User: The target is an N-acetylglutamate synthase-like GNAT family acetyltransferase from Thermosporothrix.

Target sequence: MNEEIRVRRATEHDIEILTDLRVAFLSQIYEVQNPQALWKNTYQYMCEKVPSGGFVSWIAEVNGTVVGTSGLVFFDPPPSARLGTGREAYILNMYTLPEWRGRGIASRLLSALIQFARESGAWRIWLSATDEGKPVYEKHGFVTRGQGKQTEMELLLS

Starting minibinder: NDRIDRAREIAKHLPPRDRRVVEFFLKRFESSSDGGNVFRIILSLVPIALRRFGNSGLLLLLF

The two are predicted to dock like this:
Amino acid sequence: MNEEIRVRRATEHDIEILTDLRVAFLSQIYEVQNPQALWKNTYQYMCEKVPSGGFVSWIAEVNGTVVGTSGLVFFDPPPSARLGTGREAYILNMYTLPEWRGRGIASRLLSALIQFARESGAWRIWLSATDEGKPVYEKHGFVTRGQGKQTEMELLLS
Amino acid sequence: NDRIDRAREIAKHLPPRDRRVVEFFLKRFESSSDGGNVFRIILSLVPIALRRFGNSGLLLLLF
Repeated sequence: MNEEIRVRRATEHDIEILTDLRVAFLSQIYEVQNPQALWKNTYQYMCEKVPSGGFVSWIAEVNGTVVGTSGLVFFDPPPSARLGTGREAYILNMYTLPEWRGRGIASRLLSALIQFARESGAWRIWLSATDEGKPVYEKHGFVTRGQGKQTEMELLLS
Repeated sequence: NDRIDRAREIAKHLPPRDRRVVEFFLKRFESSSDGGNVFRIILSLVPIALRRFGNSGLLLLLF
């Protein structure tokens, strides 16, 4: 059987599978206490953000079955010391079904996201990598950010 | 199908962390407009859950 992998941009018709795959993805990283609630909230997010362009995704298909997903979001802080746009892109939702891993799917999805981010005027792309994903990102030129002149801090809000 | 029925039986024996997620997708399979994709998700998740448990014998029943 010829199992050709097709990479294409997701549309509003893919919202259910994007939601399903994000719940599957998060469940492999975290303990998900309420998958039904997570699915509903994620579905609502996708319904709003996919048609508006607020969540951009390329997906990988084999014979009409989606086997890999990706995500890209933008934000627009003020420009910093760099002249021009302050636009940044964040990659998330990089997930390939386990039986389809090791076939270059993540790299193809990542290449599409990088190209789109560049064409959209982003000056940098950032992400939080799993240990398994880190080598794929490094092959595409991502570097682990070292400590700079500023320390990252967070406050969790209830 | 026979493999979905086996996955349903295996799910009953998973720890709560994995059982919650697998049972959710089993329910999604019944209600989804694209059951084939949900089926593939289930077939991907169950073996991972069984290996986390160290119960490879139940994996053979699925495949």

Advisor: All structures and outcomes here are computed predictions, with no experimental confirmation.

User: Binder R17 rests against target E31, and binder F25 against target D20, V23 and A24. Does R17->K/F25->H leave predicted binding intact?

Advisor: No, it severely impairs it, and the model cannot place the binder reliably. Histidine may be too polar for the target's valine and alanine, though either substitution could be responsible.

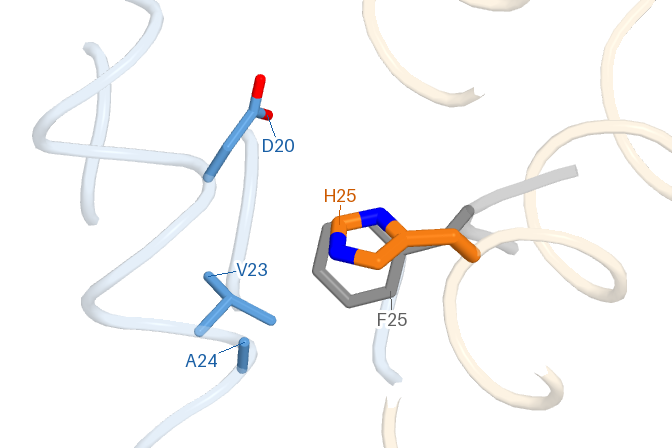
F25->H beside target D20, V23 and A24, with old side chains gray, new ones orange and target residues blue. Only one of the repeated predictions is pictured each time, with dashes for its possible hydrogen bonds; the text goes by what most predictions agree on, which may be fewer bonds.

User: Binder R20 forms a salt bridge with target E31, hydrogen-bonds to V32 and Q33, and touches P35. Binder F24 lies against target P35, Q36 and W39. Would R20->L/F24->V likely compromise the binder's hold?

Advisor: Yes, likely by a lot, with no dependable pose. Leucine cannot make arginine's polar bonds, and valine probably covers too little of the ring's patch.

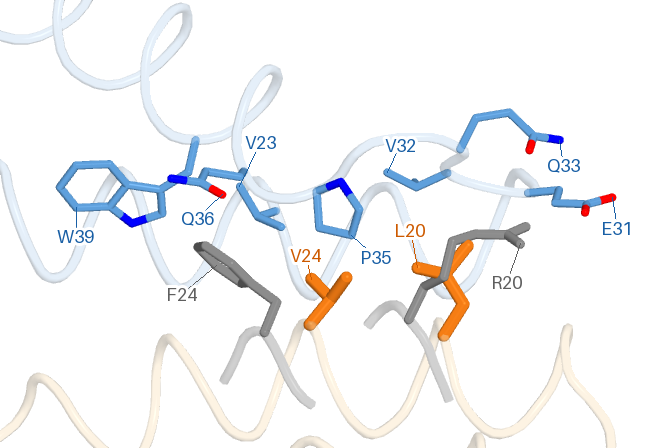
R20->L/F24->V on the earlier pose, near target E31, Q33, P35 and W39.

User: Binder R28 forms salt bridges with target E16 and D20 and leans on W39, while binder S32 grazes target E16. Is R28->I/S32->A neutral for binding?

Advisor: No, it is predicted to be very detrimental, leaving the placement uncertain. Losing the positive charge between two target acids is a plausible cause.

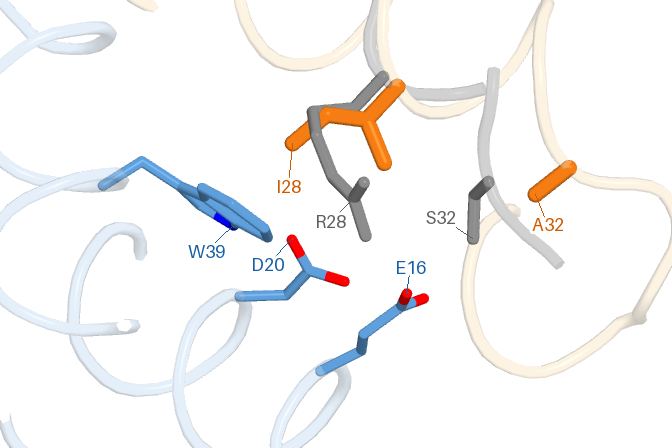
R28->I/S32->A on the earlier pose, near target E16, D20 and W39.

User: F24->T/R40->K alters the ring beside target W39 and an arginine touching target T65. Does binding survive?

Advisor: No, it is predicted to suffer badly, and no clear pose emerges. Lysine keeps the charge, so I suspect the small threonine more.

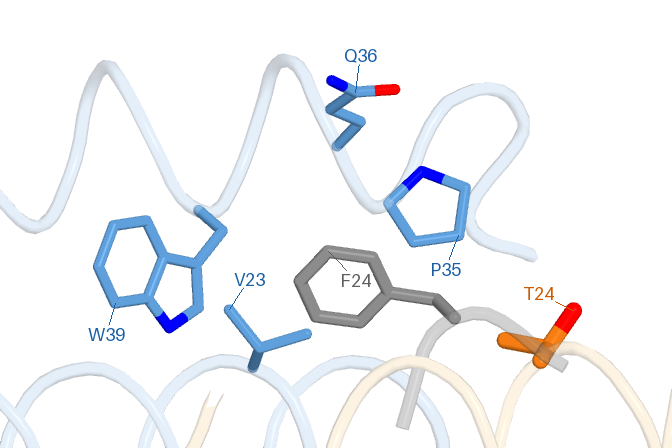
F24->T on the earlier pose, near target P35, Q36 and W39.

User: Binder I41 sits against target D20 and L21, and R28 pairs with the two target acids. Would R28->Q/I41->Q likely loosen the hold?

Advisor: Yes, the predicted loss is large and the docking unreliable. The glutamines remove both a charge and a hydrophobic contact, and either could matter.

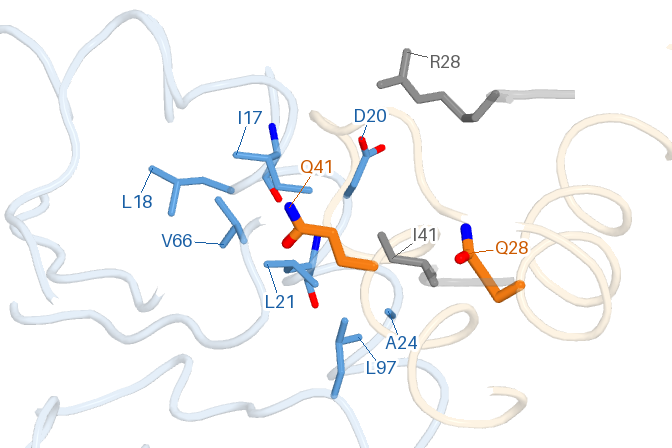
R28->Q/I41->Q on the earlier pose, near target I17, D20 and L21.

User: Binder V38 only brushes target D20, and R17 touches target E31. Is R17->K/V38->R neutral?

Advisor: No, it is strongly detrimental in the prediction. K17 still touches target E31, but R38 finds no stable partner, and binder S33 and S44 lose their hydrogen bonds to target E16 and E99. The bulky, charged R38 may disturb the seating of its helix.

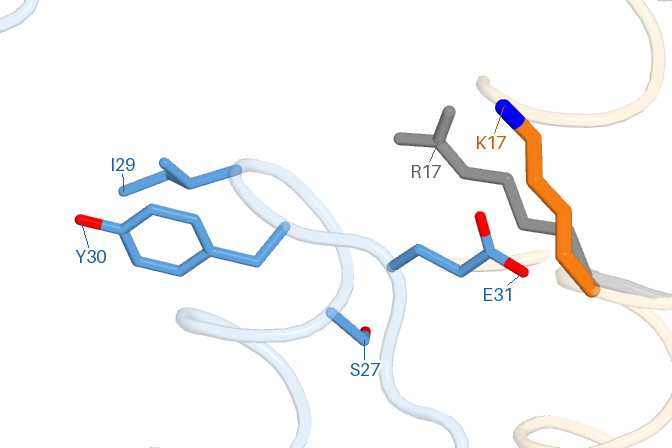
R17->K near target S27, Y30 and E31.

User: F24->W/R28->E replaces both binder residues touching target W39. Does that leave binding intact?

Advisor: No, predicted binding falls sharply, without a trustworthy pose. Target E16 and D20 would probably repel glutamate, so this says little about tryptophan alone.

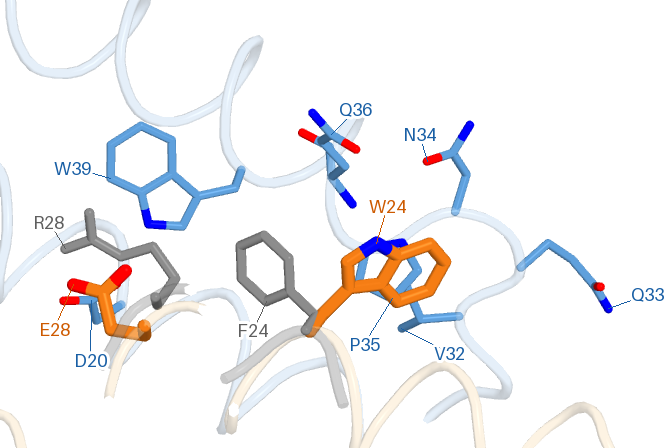
F24->W/R28->E on the earlier pose, near target D20, P35 and W39.

User: Binder N37 touches target I17, T65 and V66 and hydrogen-bonds to the V66 backbone. Binder I48 touches target P98. Would N37->S/I48->W likely compromise the hold?

Advisor: Unlikely; the hold is predicted to tighten, and this variant becomes the incumbent. S37 keeps the target I17 contact and the backbone bond, while W48 meets target Q28. Binder R40 gains a hydrogen bond to target T65, and binder S44 reaches target L97. The smaller serine may let the helix settle against the target's strand, though neither substitution is isolated.

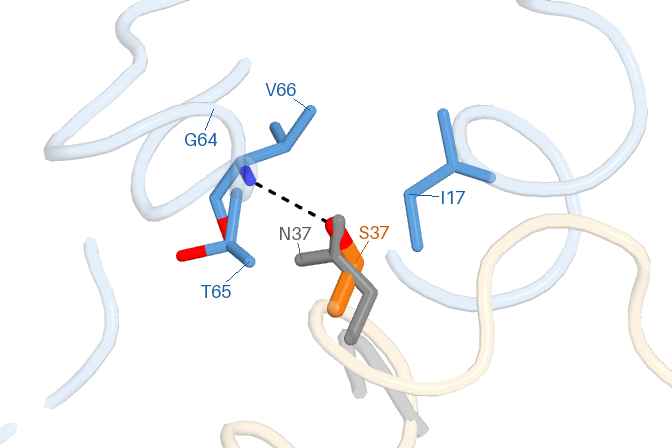
N37->S beside target I17, T65 and V66.

User: Binder P47 has no lasting target contact, while F24 covers target P35, Q36 and W39. Is F24->Q/P47->R neutral against the new incumbent?

Advisor: No, the model finds it very detrimental and settles on no pose. A flexible amide is probably a poor substitute for a flat ring against proline and tryptophan.

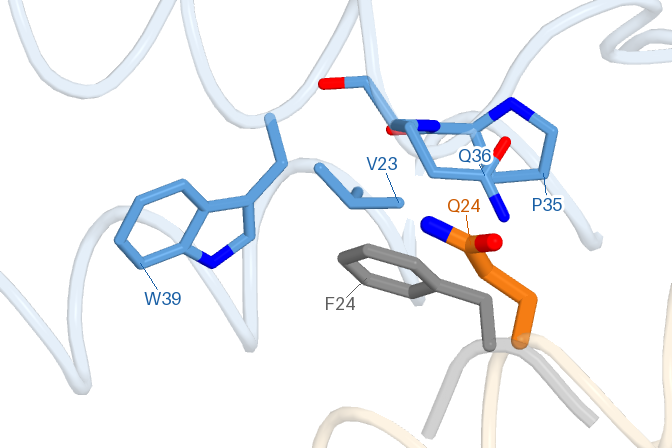
F24->Q on the earlier pose, near target P35, Q36 and W39.

User: Binder G36 skims target T65, and R28 bridges target E16 and D20. Does R28->Y/G36->A preserve binding?

Advisor: No, it is predicted to do great harm, with the pose in doubt. Tyrosine cannot form the salt bridges, and alanine's methyl might also crowd the interface.

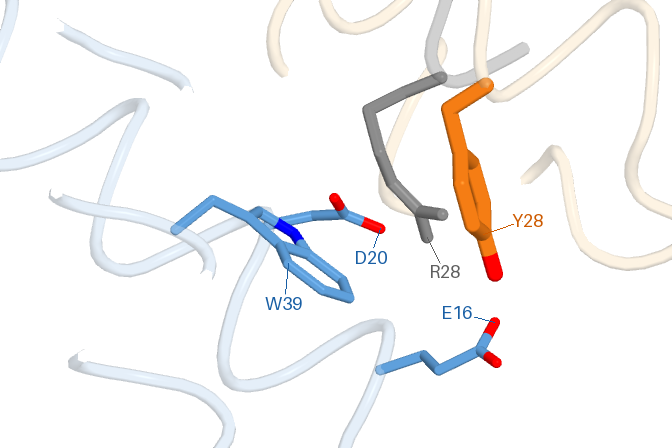
R28->Y on the earlier pose, near target E16, D20 and W39.

User: Binder R17 touches target E31, and S32 lightly brushes target E16 and D20. Would R17->Y/S32->D likely weaken the hold?

Advisor: Yes, a weaker hold is expected. Y17 spreads over target E31, V32 and Q33, but binder R20 loses its E31 salt bridge and V32 backbone bond. D32 makes no lasting contact, perhaps repelled by the target acids. The added packing apparently does not repay these losses.

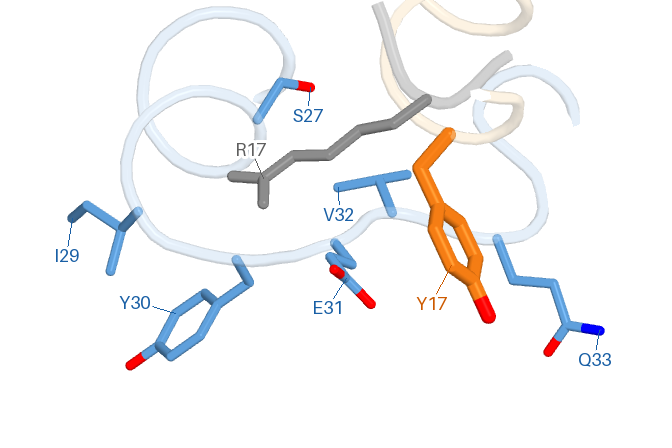
R17->Y beside target E31, V32 and Q33.

User: R17->K/R28->F changes the arginine at target E31 and the one at target E16 and D20. Is that neutral?

Advisor: No, it brings a large predicted loss and no credible pose. K17 has appeared in a docked variant, so suspicion falls more on the uncharged F28.

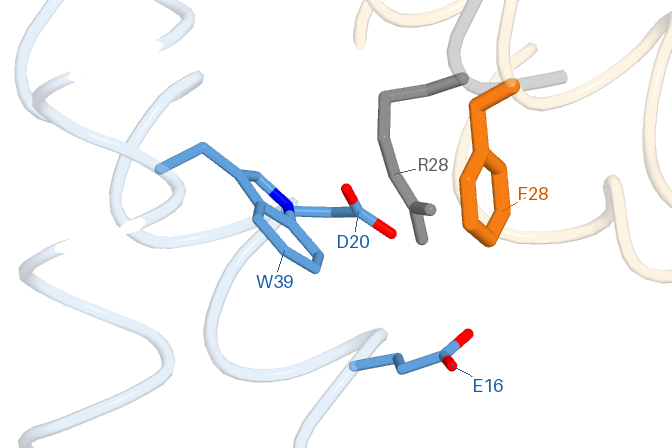
R28->F on the earlier pose, near target E16, D20 and W39.

User: Binder F24 and R28 both rest on target W39. Does F24->V/R28->W leave binding intact?

Advisor: No, modelled binding is far worse and the placement unresolved. A large ring at binder position 28 apparently cannot make up for the lost charge and the lost ring at 24.

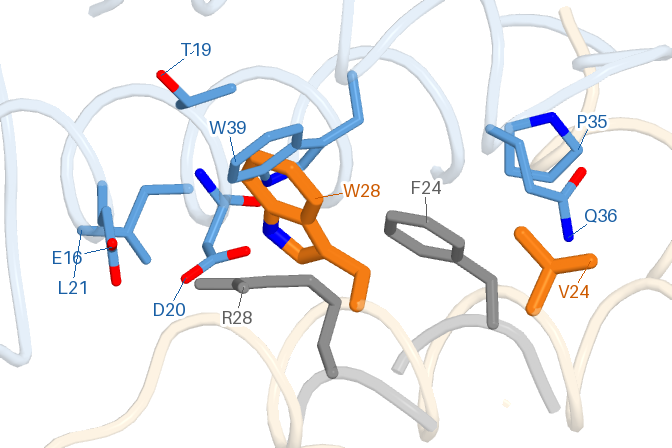
F24->V/R28->W on the earlier pose, near target E16, D20, P35 and W39.

User: Binder R40 now hydrogen-bonds to target T65 and the V62 backbone and touches V67, while R28 holds its salt bridges. Would R28->A/R40->A likely compromise the hold?

Advisor: Yes, likely severely, with no convincing pose. Alanines make none of those polar bonds. Since every variant replacing R28 loses the pose, R40's share is unclear.

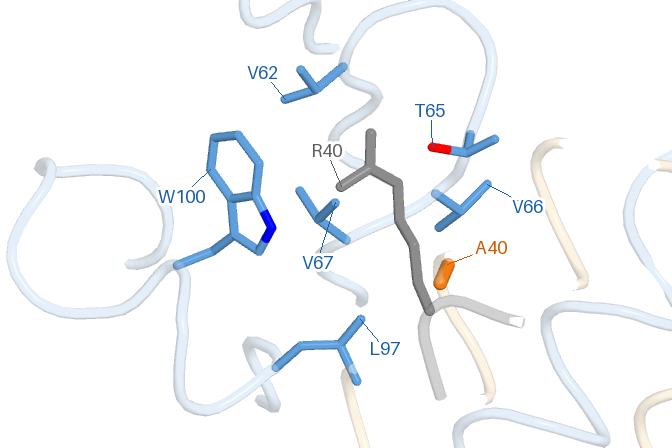
R40->A on the earlier pose, near target V62, T65 and V67.

User: Binder L45 touches target Q28, and F24 lies on target P35, Q36 and W39. Is F24->H/L45->A neutral?

Advisor: No, it is predicted to be detrimental, though less so than the other variants changing F24. H24 keeps all three contacts, suggesting that a similarly sized flat ring fits. A45 no longer reaches the target, and binder R20 trades its target V32 backbone bond for one to Q33. Lost hydrophobic surface at either position could explain the decline.

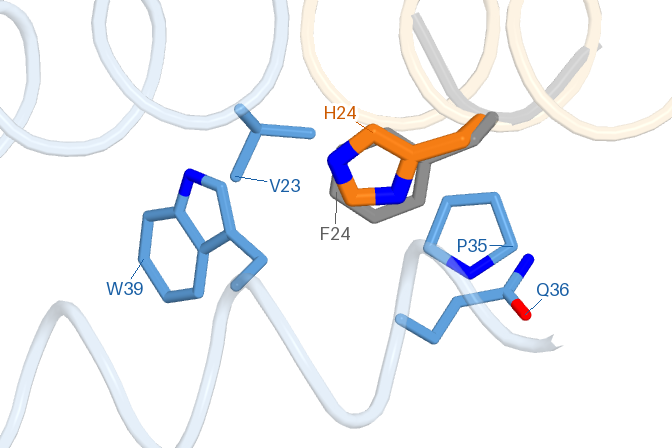
F24->H beside target P35, Q36 and W39.

User: R20->S/R28->Y replaces the arginines paired with target E31 and with target E16 and D20. Does binding hold up?

Advisor: No, it is predicted to drop steeply, and the docking is uncertain. Both sets of salt bridges are removed, and serine is probably too short to reach the target loop.

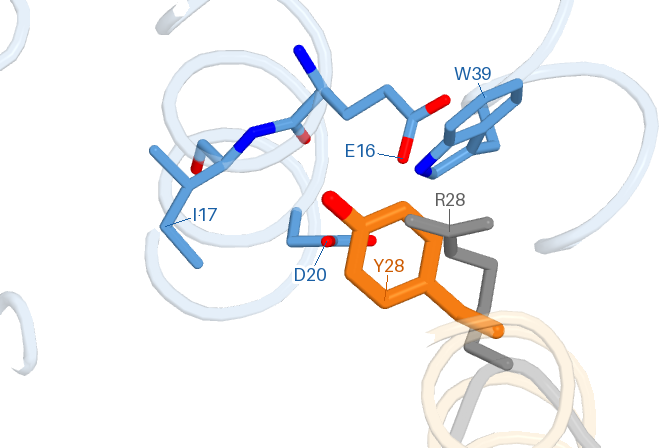
R28->Y on the earlier pose, near target E16, D20 and W39.

User: Binder P47 makes no consistent contact, and W48 lies against target Q28. Would P47->R/W48->T likely compromise the hold?

Advisor: Unlikely; the modelled hold tightens, making this the incumbent. R47 rests against target E99, while T48 only grazes target Q28 and P98. Binder R20 loses its target Q33 backbone bond, and binder S44 its target P98 contact. Arginine may complement the acidic E99, though no salt bridge appears, and removing proline may steady the helix. R47 also appears in the much poorer F24->Q variant, which adds to the suspicion on Q24.

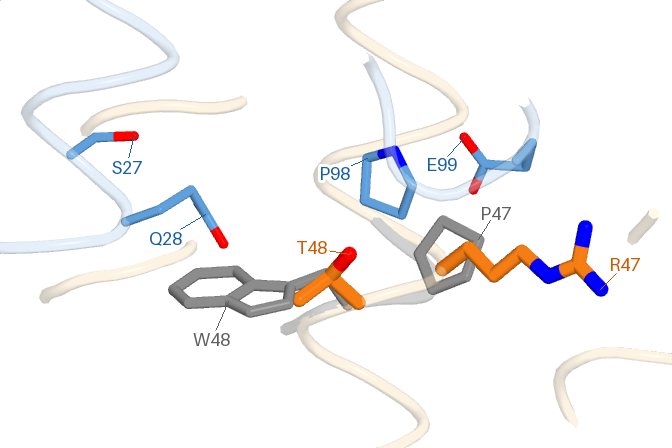
P47->R/W48->T near target Q28, P98 and E99.

User: Binder R20 pairs with target E31 and bonds to the V32 backbone, while I41 touches target D20 and L21. Is R20->Q/I41->E neutral?

Advisor: No, it is highly detrimental in the model, which offers no reliable pose. Glutamine gives up the salt bridge, and glutamate probably fits poorly beside an acid and a leucine.

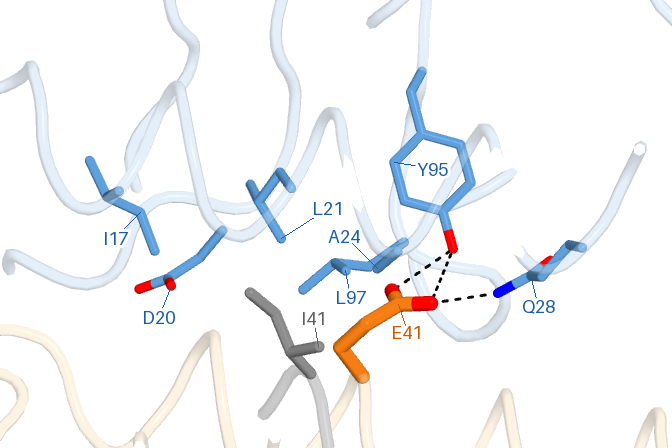
I41->E near target I17, D20 and L21.

User: Binder R17 touches target E31, and F25 lies on target D20, V23 and A24. Does R17->T/F25->Y leave binding intact?

Advisor: No, predicted binding is much worse. T17 touches target E31 and V32, and Y25 keeps the ring's contacts while adding hydrogen bonds to the target D20 and A24 backbone. However, binder R20 loses its target E31 salt bridge and V32 bond, shifting to bonds with Q33. That salt bridge also disappears in the Y17 variant, so a positive residue at 17 may help position R20. Burying Y25's hydroxyl could be costly too.

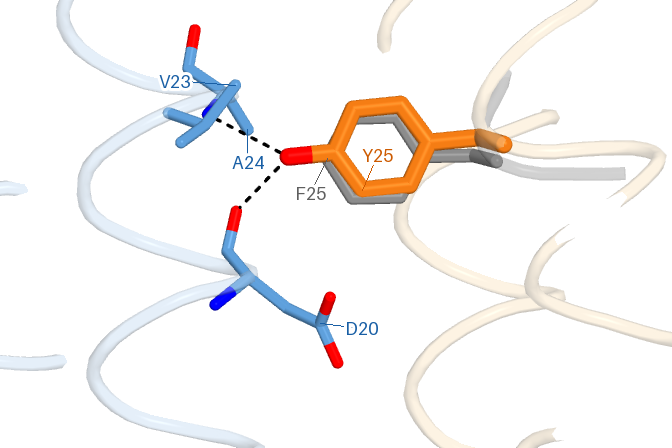
F25->Y beside target D20, V23 and A24.

User: Which design is best overall, and what does this target want?

Advisor: The best carries N37->S/P47->R/I48->T. It is predicted to bind far better than the start, with a confidently modelled interface.

Final sequence: NDRIDRAREIAKHLPPRDRRVVEFFLKRFESSSDGGSVFRIILSLVRTALRRFGNSGLLLLLF

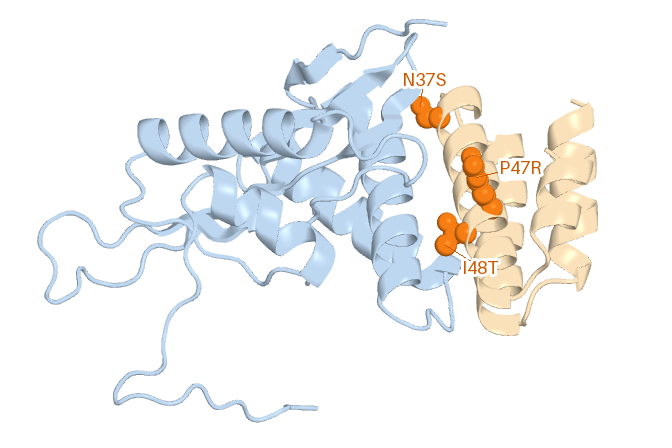
The final complex, with the target pale blue, the binder pale orange and side chains that differ from the start as orange spheres.

The predictions favor arginines facing the target's acids: binder R28 at target E16 and D20, and binder R20 at target E31, with R17 alongside. Between them on the same helix, they favor phenylalanines, with binder F24 on target P35 and W39 and binder F25 on target V23 and A24.

On the next helix, they favor a hydrophobic binder I41 against target L21, a small hydrogen-bonding S37 at the target V66 backbone, R40 at target T65, and S44 and R47 at target E99. Binder position 48 seems not to need bulk.

They disfavor removing the charge at binder position 20 or 28, shrinking or adding polarity to the two rings, crowding position 38, and placing acids near target E16 and D20. Because the substitutions all come in pairs, each single-position preference remains an inference.